# Shaping a Minibinder for Proteophosphoglycan

The target is proteophosphoglycan, represented by a sequence that may be a single domain. The binder is a helical protein of 71 residues.

Target sequence: MLDLQDVLQSLEQRKKAPTELWDPPYCGELPIRIDEQGNWYYQDSRIQRIELVRLFASVLARENDDYFLITPAEKVKITVEDAPFLIVGWDYIADTDPRVMQLTTNIGDRLPLSANHPVILRDNYPYVDMGQGLVAKVHRNVYYQWVDAAEAQQQNGTKQLIIQSAGQSFVIGELAA

Starting binder: QDEIEELVEFLEELMQQPNPIGLIRIAVEILIYFLKEEIKEDSEEEEEEEKAELLNILEDMKEYVEEALNQ

Modelled complex:
């Protein structure tokens, strides 16, 4: 039986370069924009090849409220309207104890909902921490599925909607009691 | 590897048209990084030759892009 941490590590399926190890010169803005639906554009023309989107996403970084693509040679600023990723799917992995919820992003990354990738509420709406200051917005359809699967918990006069994964509880929304 | 090769072929095609030079610049820089990392990890000689050829193509693209930006 695999240790929980080994399971969580094996479920991480993302292409990521070690951009934090590089300190290249800032070379200005690149006209790339990620819209609220997670679509990537160059000069307002949709980048349709997902392989190219995943390549750029592999070097995406956030500093304060700004987003950059960082290569060994240069750092360029891009525009992100809300979050750079979307959570578009979820399922529970078979035969784990405790149960682990696997998430799928709009660009095909997969990662476990866990203490390393928790839910973050922004204006009472769930995002998922992708690490290194990056987030994925939960797609509206996933949100409704989560609400339907969630358990309610009373906390100081509010009703919290809770989902479980990897032995952890995650609040996905709060309602007035 | 197949994804890197497909991307290189796509970028070569894009370079033959009026194109988004900044997009190609960044893509080439990223692909060079990943391809070099694969070469470090690869133990098969035949795959190393294919990757070295792809790397030469990428370095040529990088040079062309840099020359275009200096115009």

The target's site has a hydrophobic center formed by L52, L55, F56 and V59, bordered by Y42 and polar residues such as K15, R49, S58, T71 and E74. The binder meets it with its first two helices.

All structures and binding changes here are computed predictions, not observations. Each trial modifies the baseline, the best design so far. Substitutions are made together, so their individual effects can only be inferred.

## Trial 1

L23F, R25I and Y33V are predicted to weaken binding. On helix 2, F23 trades target I32 for L52, I25 gives up a salt bridge to target E74, and V33 no longer reaches target A17 and P18. The lost charge pair and reduced packing may both contribute.

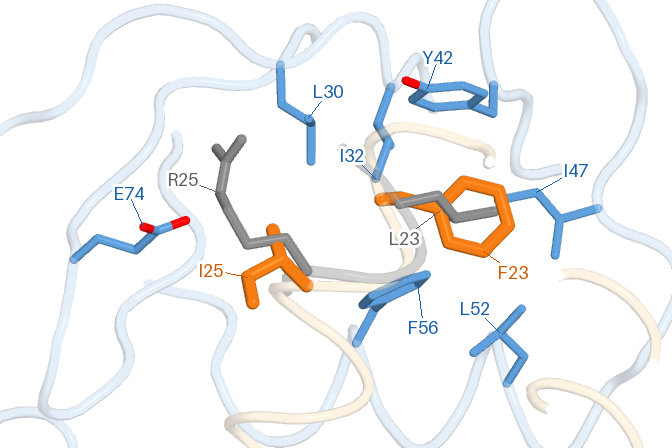
L23F and R25I near target I32, Y42, F56 and E74, with old side chains gray, new ones orange and target residues blue. Each close-up shows one of several predicted models, with close polar atoms joined by dashes; the text goes by what most predictions agree on, which may be fewer bonds.

## Trial 2

With E3H, G22H and E29Q, predicted affinity is about the same. Q29 keeps the hydrogen bond to target T71 and replaces a like-charge approach to target E74 with a hydrogen bond. H22 packs against target L30, but H3, on helix 1, loses the salt bridge to target R54. These changes may offset one another.

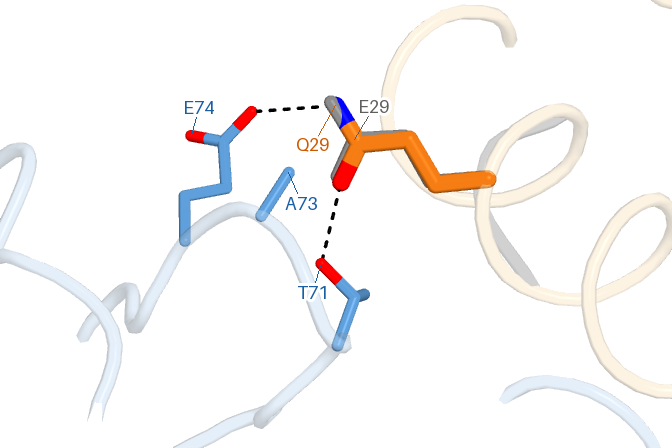
E29Q beside target T71, A73 and E74.

## Trial 3

The E3Y, I30M, Y33W variant is expected to bind far less strongly. Y3 has no stable contact, M30 exchanges target F56 for T71, and W33 keeps the tyrosine's partners. Binder L7 also leaves target E51, L52 and L55, suggesting disturbed packing along helix 1.

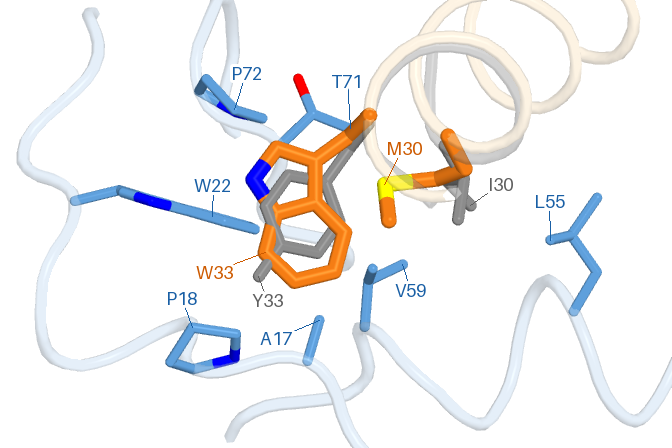
I30M and Y33W among target P18, W22, L55, V59 and T71.

## Trial 4

G22A, E29H and F34A bring a predicted loss of affinity. A22 touches target L30 and H29 hydrogen-bonds to target E74, but A34 loses the ring's contacts with target K15, A17, L55 and S58. Emptying that space is a plausible cause.

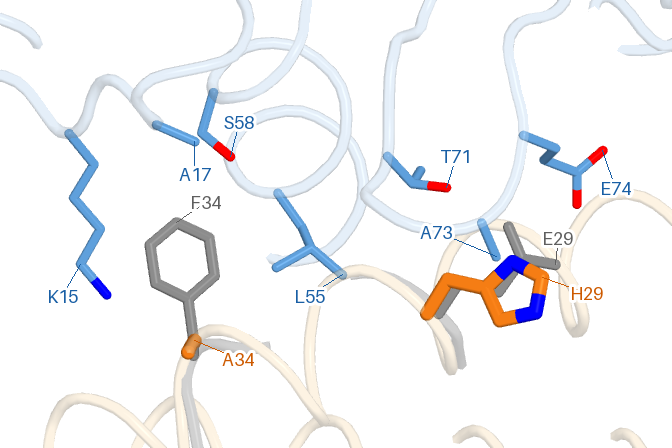
E29H and F34A with target K15, L55, S58, T71 and E74.

## Trial 5

F10W, E29M and I30M are predicted to be highly detrimental. W10, on helix 1, adds target L52, while M29 cannot keep the hydrogen bond to target T71. M30 retains its partners and extends to T71, and binder Y33 loses target A17 and P18. Both I30M variants fare badly, hinting that a longer side chain fits poorly here.

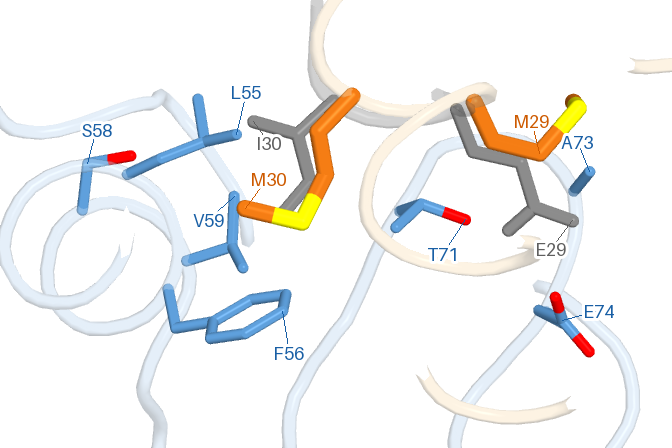
I30M and E29M facing target L55, F56, V59, T71 and E74.

## Trial 6

Given L7M, L23F and F34L, the binder is expected to bind less strongly. M7 loses target L55, and L34 only grazes it, abandoning the ring's other partners. F23 again trades target I32 for L52, suggesting that leucine fits that corner better.

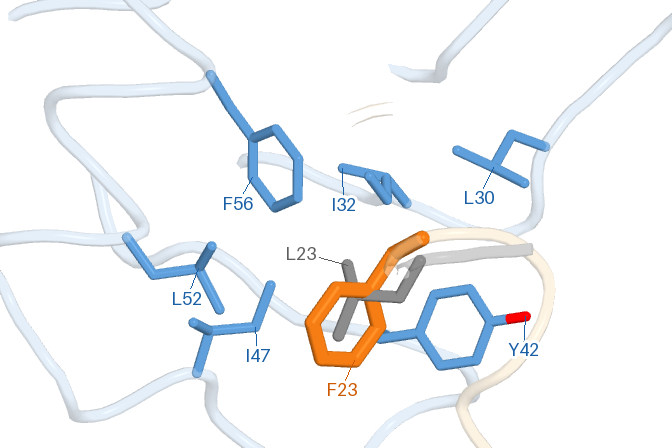
L23F among target I32, Y42, L52 and F56.

## Trial 7

The I30R, L31F, F34L variant ranks far below the baseline in predicted affinity. No reliable binding arrangement emerges, so its contacts are uncertain. Binder I30 had rested on target L55, F56 and V59, a greasy surface where burying arginine's charge would probably be costly. The other substitutions also alter residues that touched target L55.

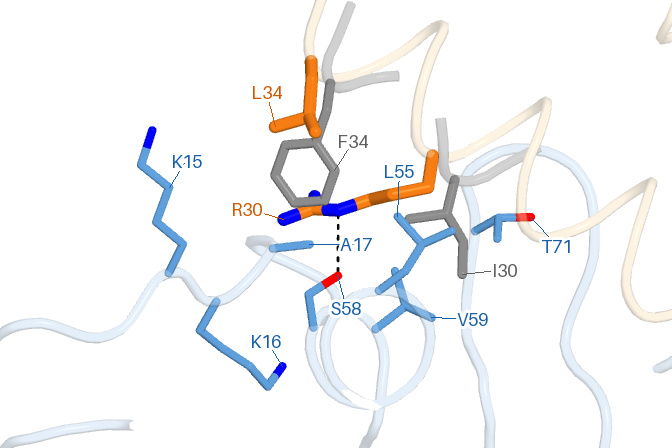
I30R and F34L near target K15, L55, S58 and V59.

## Trial 8

I26V, E29R and M61K lower the modelled affinity. R29 forms a salt bridge with target E74 but loses the hydrogen bond to target T71. The shorter V26 keeps target F56 while exchanging E74 and V76 for L30 and L69. Position 61, on helix 3, stays clear of the target. The new charge pair does not yield a net gain.

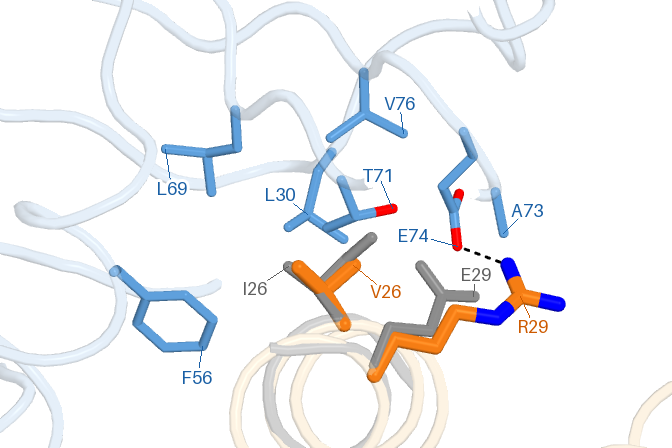
I26V and E29R with target F56, L69, T71, E74 and V76.

## Trial 9

E9G, L31M and F34H are predicted to benefit binding. H34 still packs against target K15 and adds a hydrogen bond to target S58, so a polar ring may suit this edge. M31 keeps target L55. Where E9 had no stable contact, the G9 backbone hydrogen-bonds to target R49. Binder F10 now lies on target E51, L52 and L55, while binder L7 releases E51 and L52. All three substitutions enter the baseline.

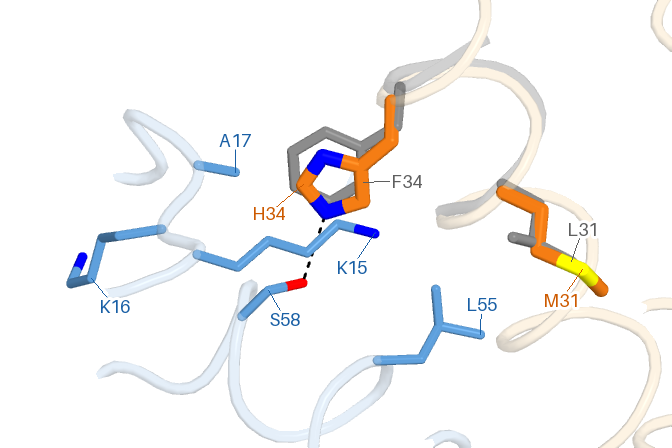
F34H and L31M beside target K15, L55 and S58.

## Trial 10

With G9Y, N19Y and Y33F, the binder is expected to hold the target much more weakly. Y9 and the loop residue Y19 lose backbone hydrogen bonds to target R49 and Y42, respectively, and binder E13 loses its bond to the target Q48 backbone. F33 keeps the same partners, which points toward the bulky new tyrosines as the cause.

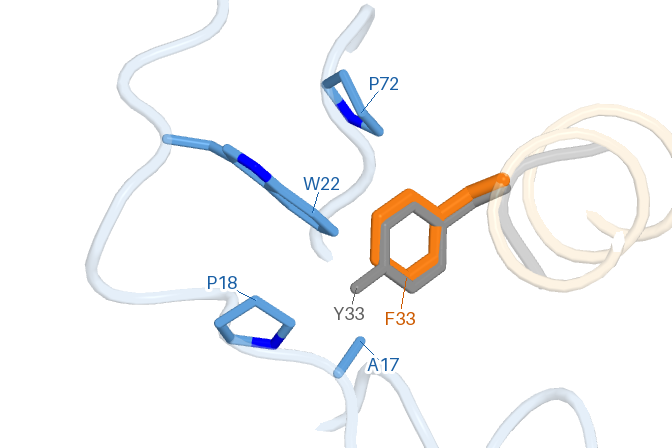
Y33F against target A17, P18 and W22.

## Trial 11

Predicted affinity is little changed by E6K, F10M and E29Y. Position 6 only brushes target E51 with either charge. M10 keeps target E51 and L52 but loses L55, and Y29 packs against target T71 and A73 without a hydrogen bond. That bond therefore appears dispensable in this combination.

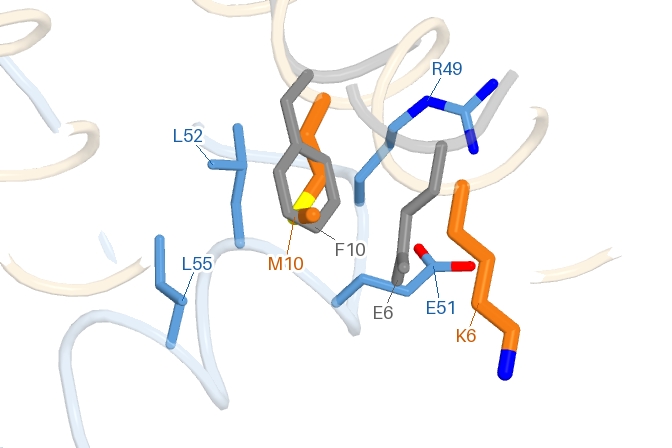
F10M and E6K near target R49, E51, L52 and L55.

## Trial 12

I30F, Y33G and H34L cause a large predicted loss. F30 leaves target L55 and spreads toward L69, T71 and E74. G33 gives up target A17, P18 and W22, and L34 loses the hydrogen bond to target S58. The binder shifts, and its G9 detaches from target R49, consistent with a poor fit along helix 2.

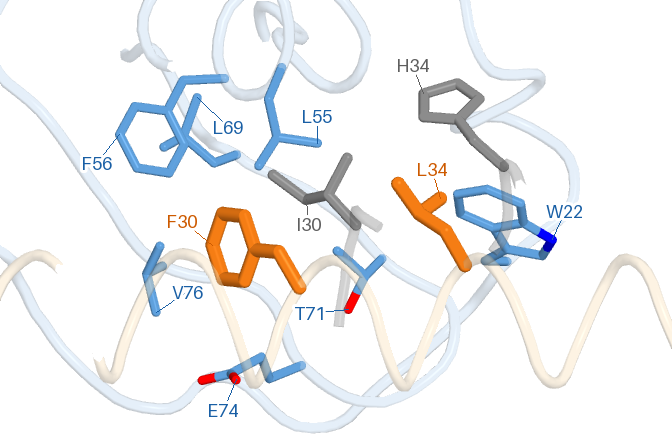
I30F and H34L among target W22, L55, F56, L69 and T71.

## Trial 13

E13L, E29Q and Y33F are predicted to be detrimental. On helix 1, E13 had formed a salt bridge with target R49 and hydrogen bonds to the backbone of target Q48 and R49. L13 makes no lasting contact. Since Q29 adds a hydrogen bond to target E74 and F33 keeps its partners, removing the glutamate is the likeliest explanation.

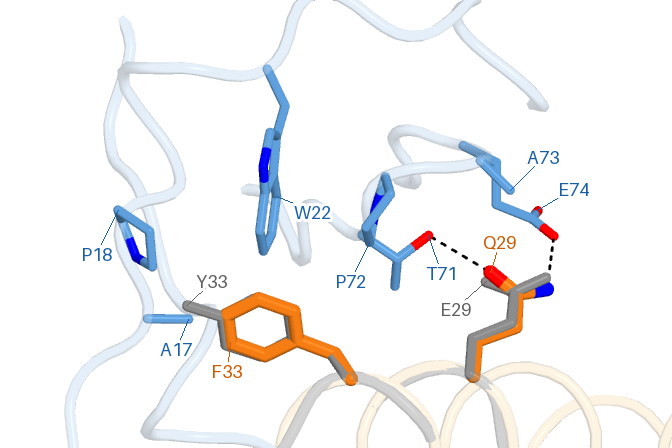
E29Q and Y33F with target P18, W22, T71 and E74.

## Trial 14

Carrying Q17M, G22P and I30T, the binder is expected to bind more strongly. In the loop, M17 gives up a hydrogen bond to target S45 but packs against target Y42, S45 and I47. P22, like glycine, scarcely touches the target, though it may stiffen the start of helix 2. The smaller T30 keeps target L55 and V59 while releasing F56, and may fit more easily. All three substitutions are carried forward.

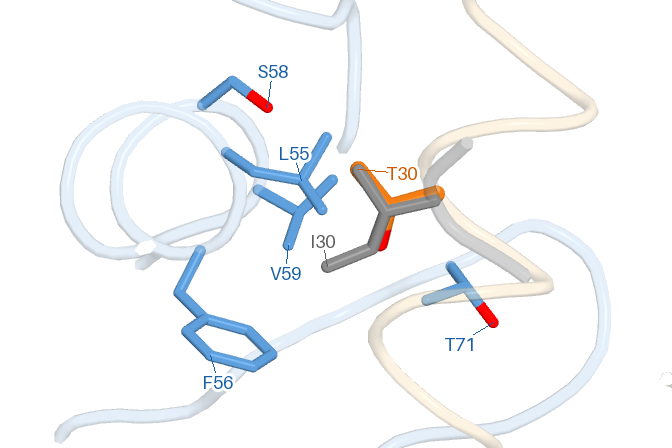
I30T facing target L55, F56 and V59.

## Trial 15

The E6T, L14I, N19Q variant has a predicted affinity similar to the baseline's. I14 still packs against target L52, and Q19 preserves the backbone hydrogen bond to target Y42. T6 removes a like-charge approach to target E51, with no evident net benefit.

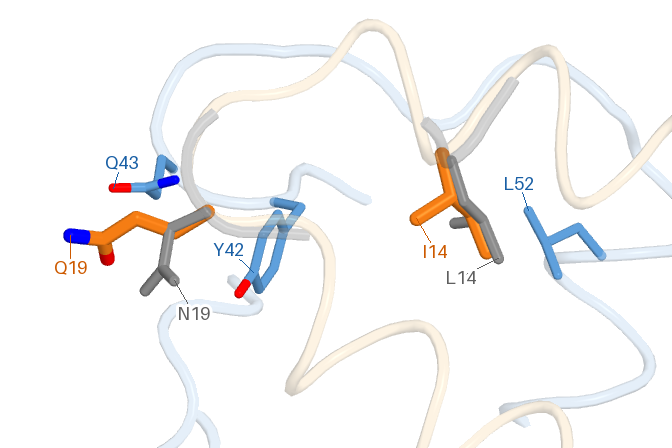
N19Q and L14I beside target Y42, Q43 and L52.

## Trial 16

E6D, L23G and A27E sharply reduce predicted binding, and the variant cannot be placed on the target with confidence. G23 removes the side chain that lay against target I32, Y42 and F56, while E27 puts a charge where alanine touched F56. Either could disrupt the hydrophobic center, and both seem likelier causes than the conservative E6D.

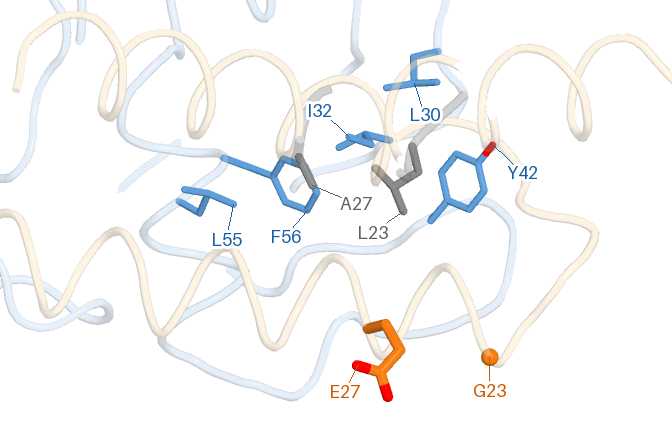
L23G and A27E, overlaid on the baseline's pose, near target I32, Y42 and F56.

## What the target asks of a binder

The best design comes from trial 14 and carries E9G, Q17M, G22P, I30T, L31M and F34H. It is predicted to bind more strongly than the starting binder, with a confidently modelled interface.

Final binder: QDEIEELVGFLEELMQMPNPIPLIRIAVETMIYHLKEEIKEDSEEEEEEEKAELLNILEDMKEYVEEALNQ

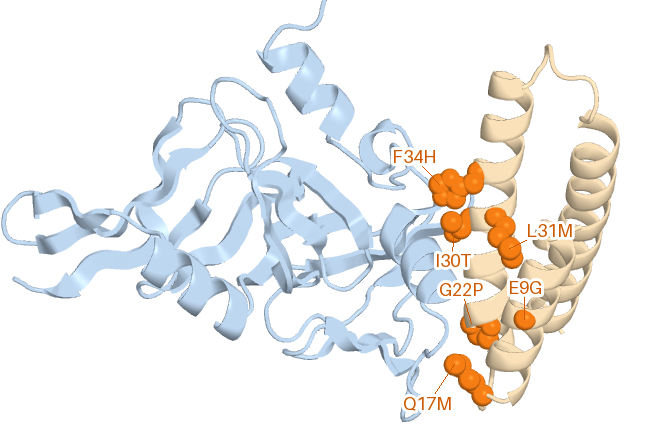
The final complex, with the target pale blue, the binder pale orange and side chains that differ from the start as orange spheres.

The predictions favor compact hydrophobic side chains against target F56, supplied by binder L23, I26 and A27. Binder F10, L14 and M31 cover target L52 and L55, and M17 packs against target Y42 and I47. Binder position 30 appears to need a small, branched side chain: threonine or isoleucine serves, whereas every variant with methionine, phenylalanine or arginine fares far worse.

Around this center, the predictions favor polar partners: binder E13 for target R49, R25 for target E74 and H34 for target S58. They also favor keeping binder Y33 against target P18 and W22, and the backbone hydrogen bonds at binder positions 9 and 19. Binder positions 6 and 29 seem more permissive.

The changes to avoid appear to be charge or extra bulk in the center, tyrosine at binder positions 9 and 19, and trimming the side chains at 23, 33 and 34. Each preference is inferred from combined substitutions and remains untested by experiment.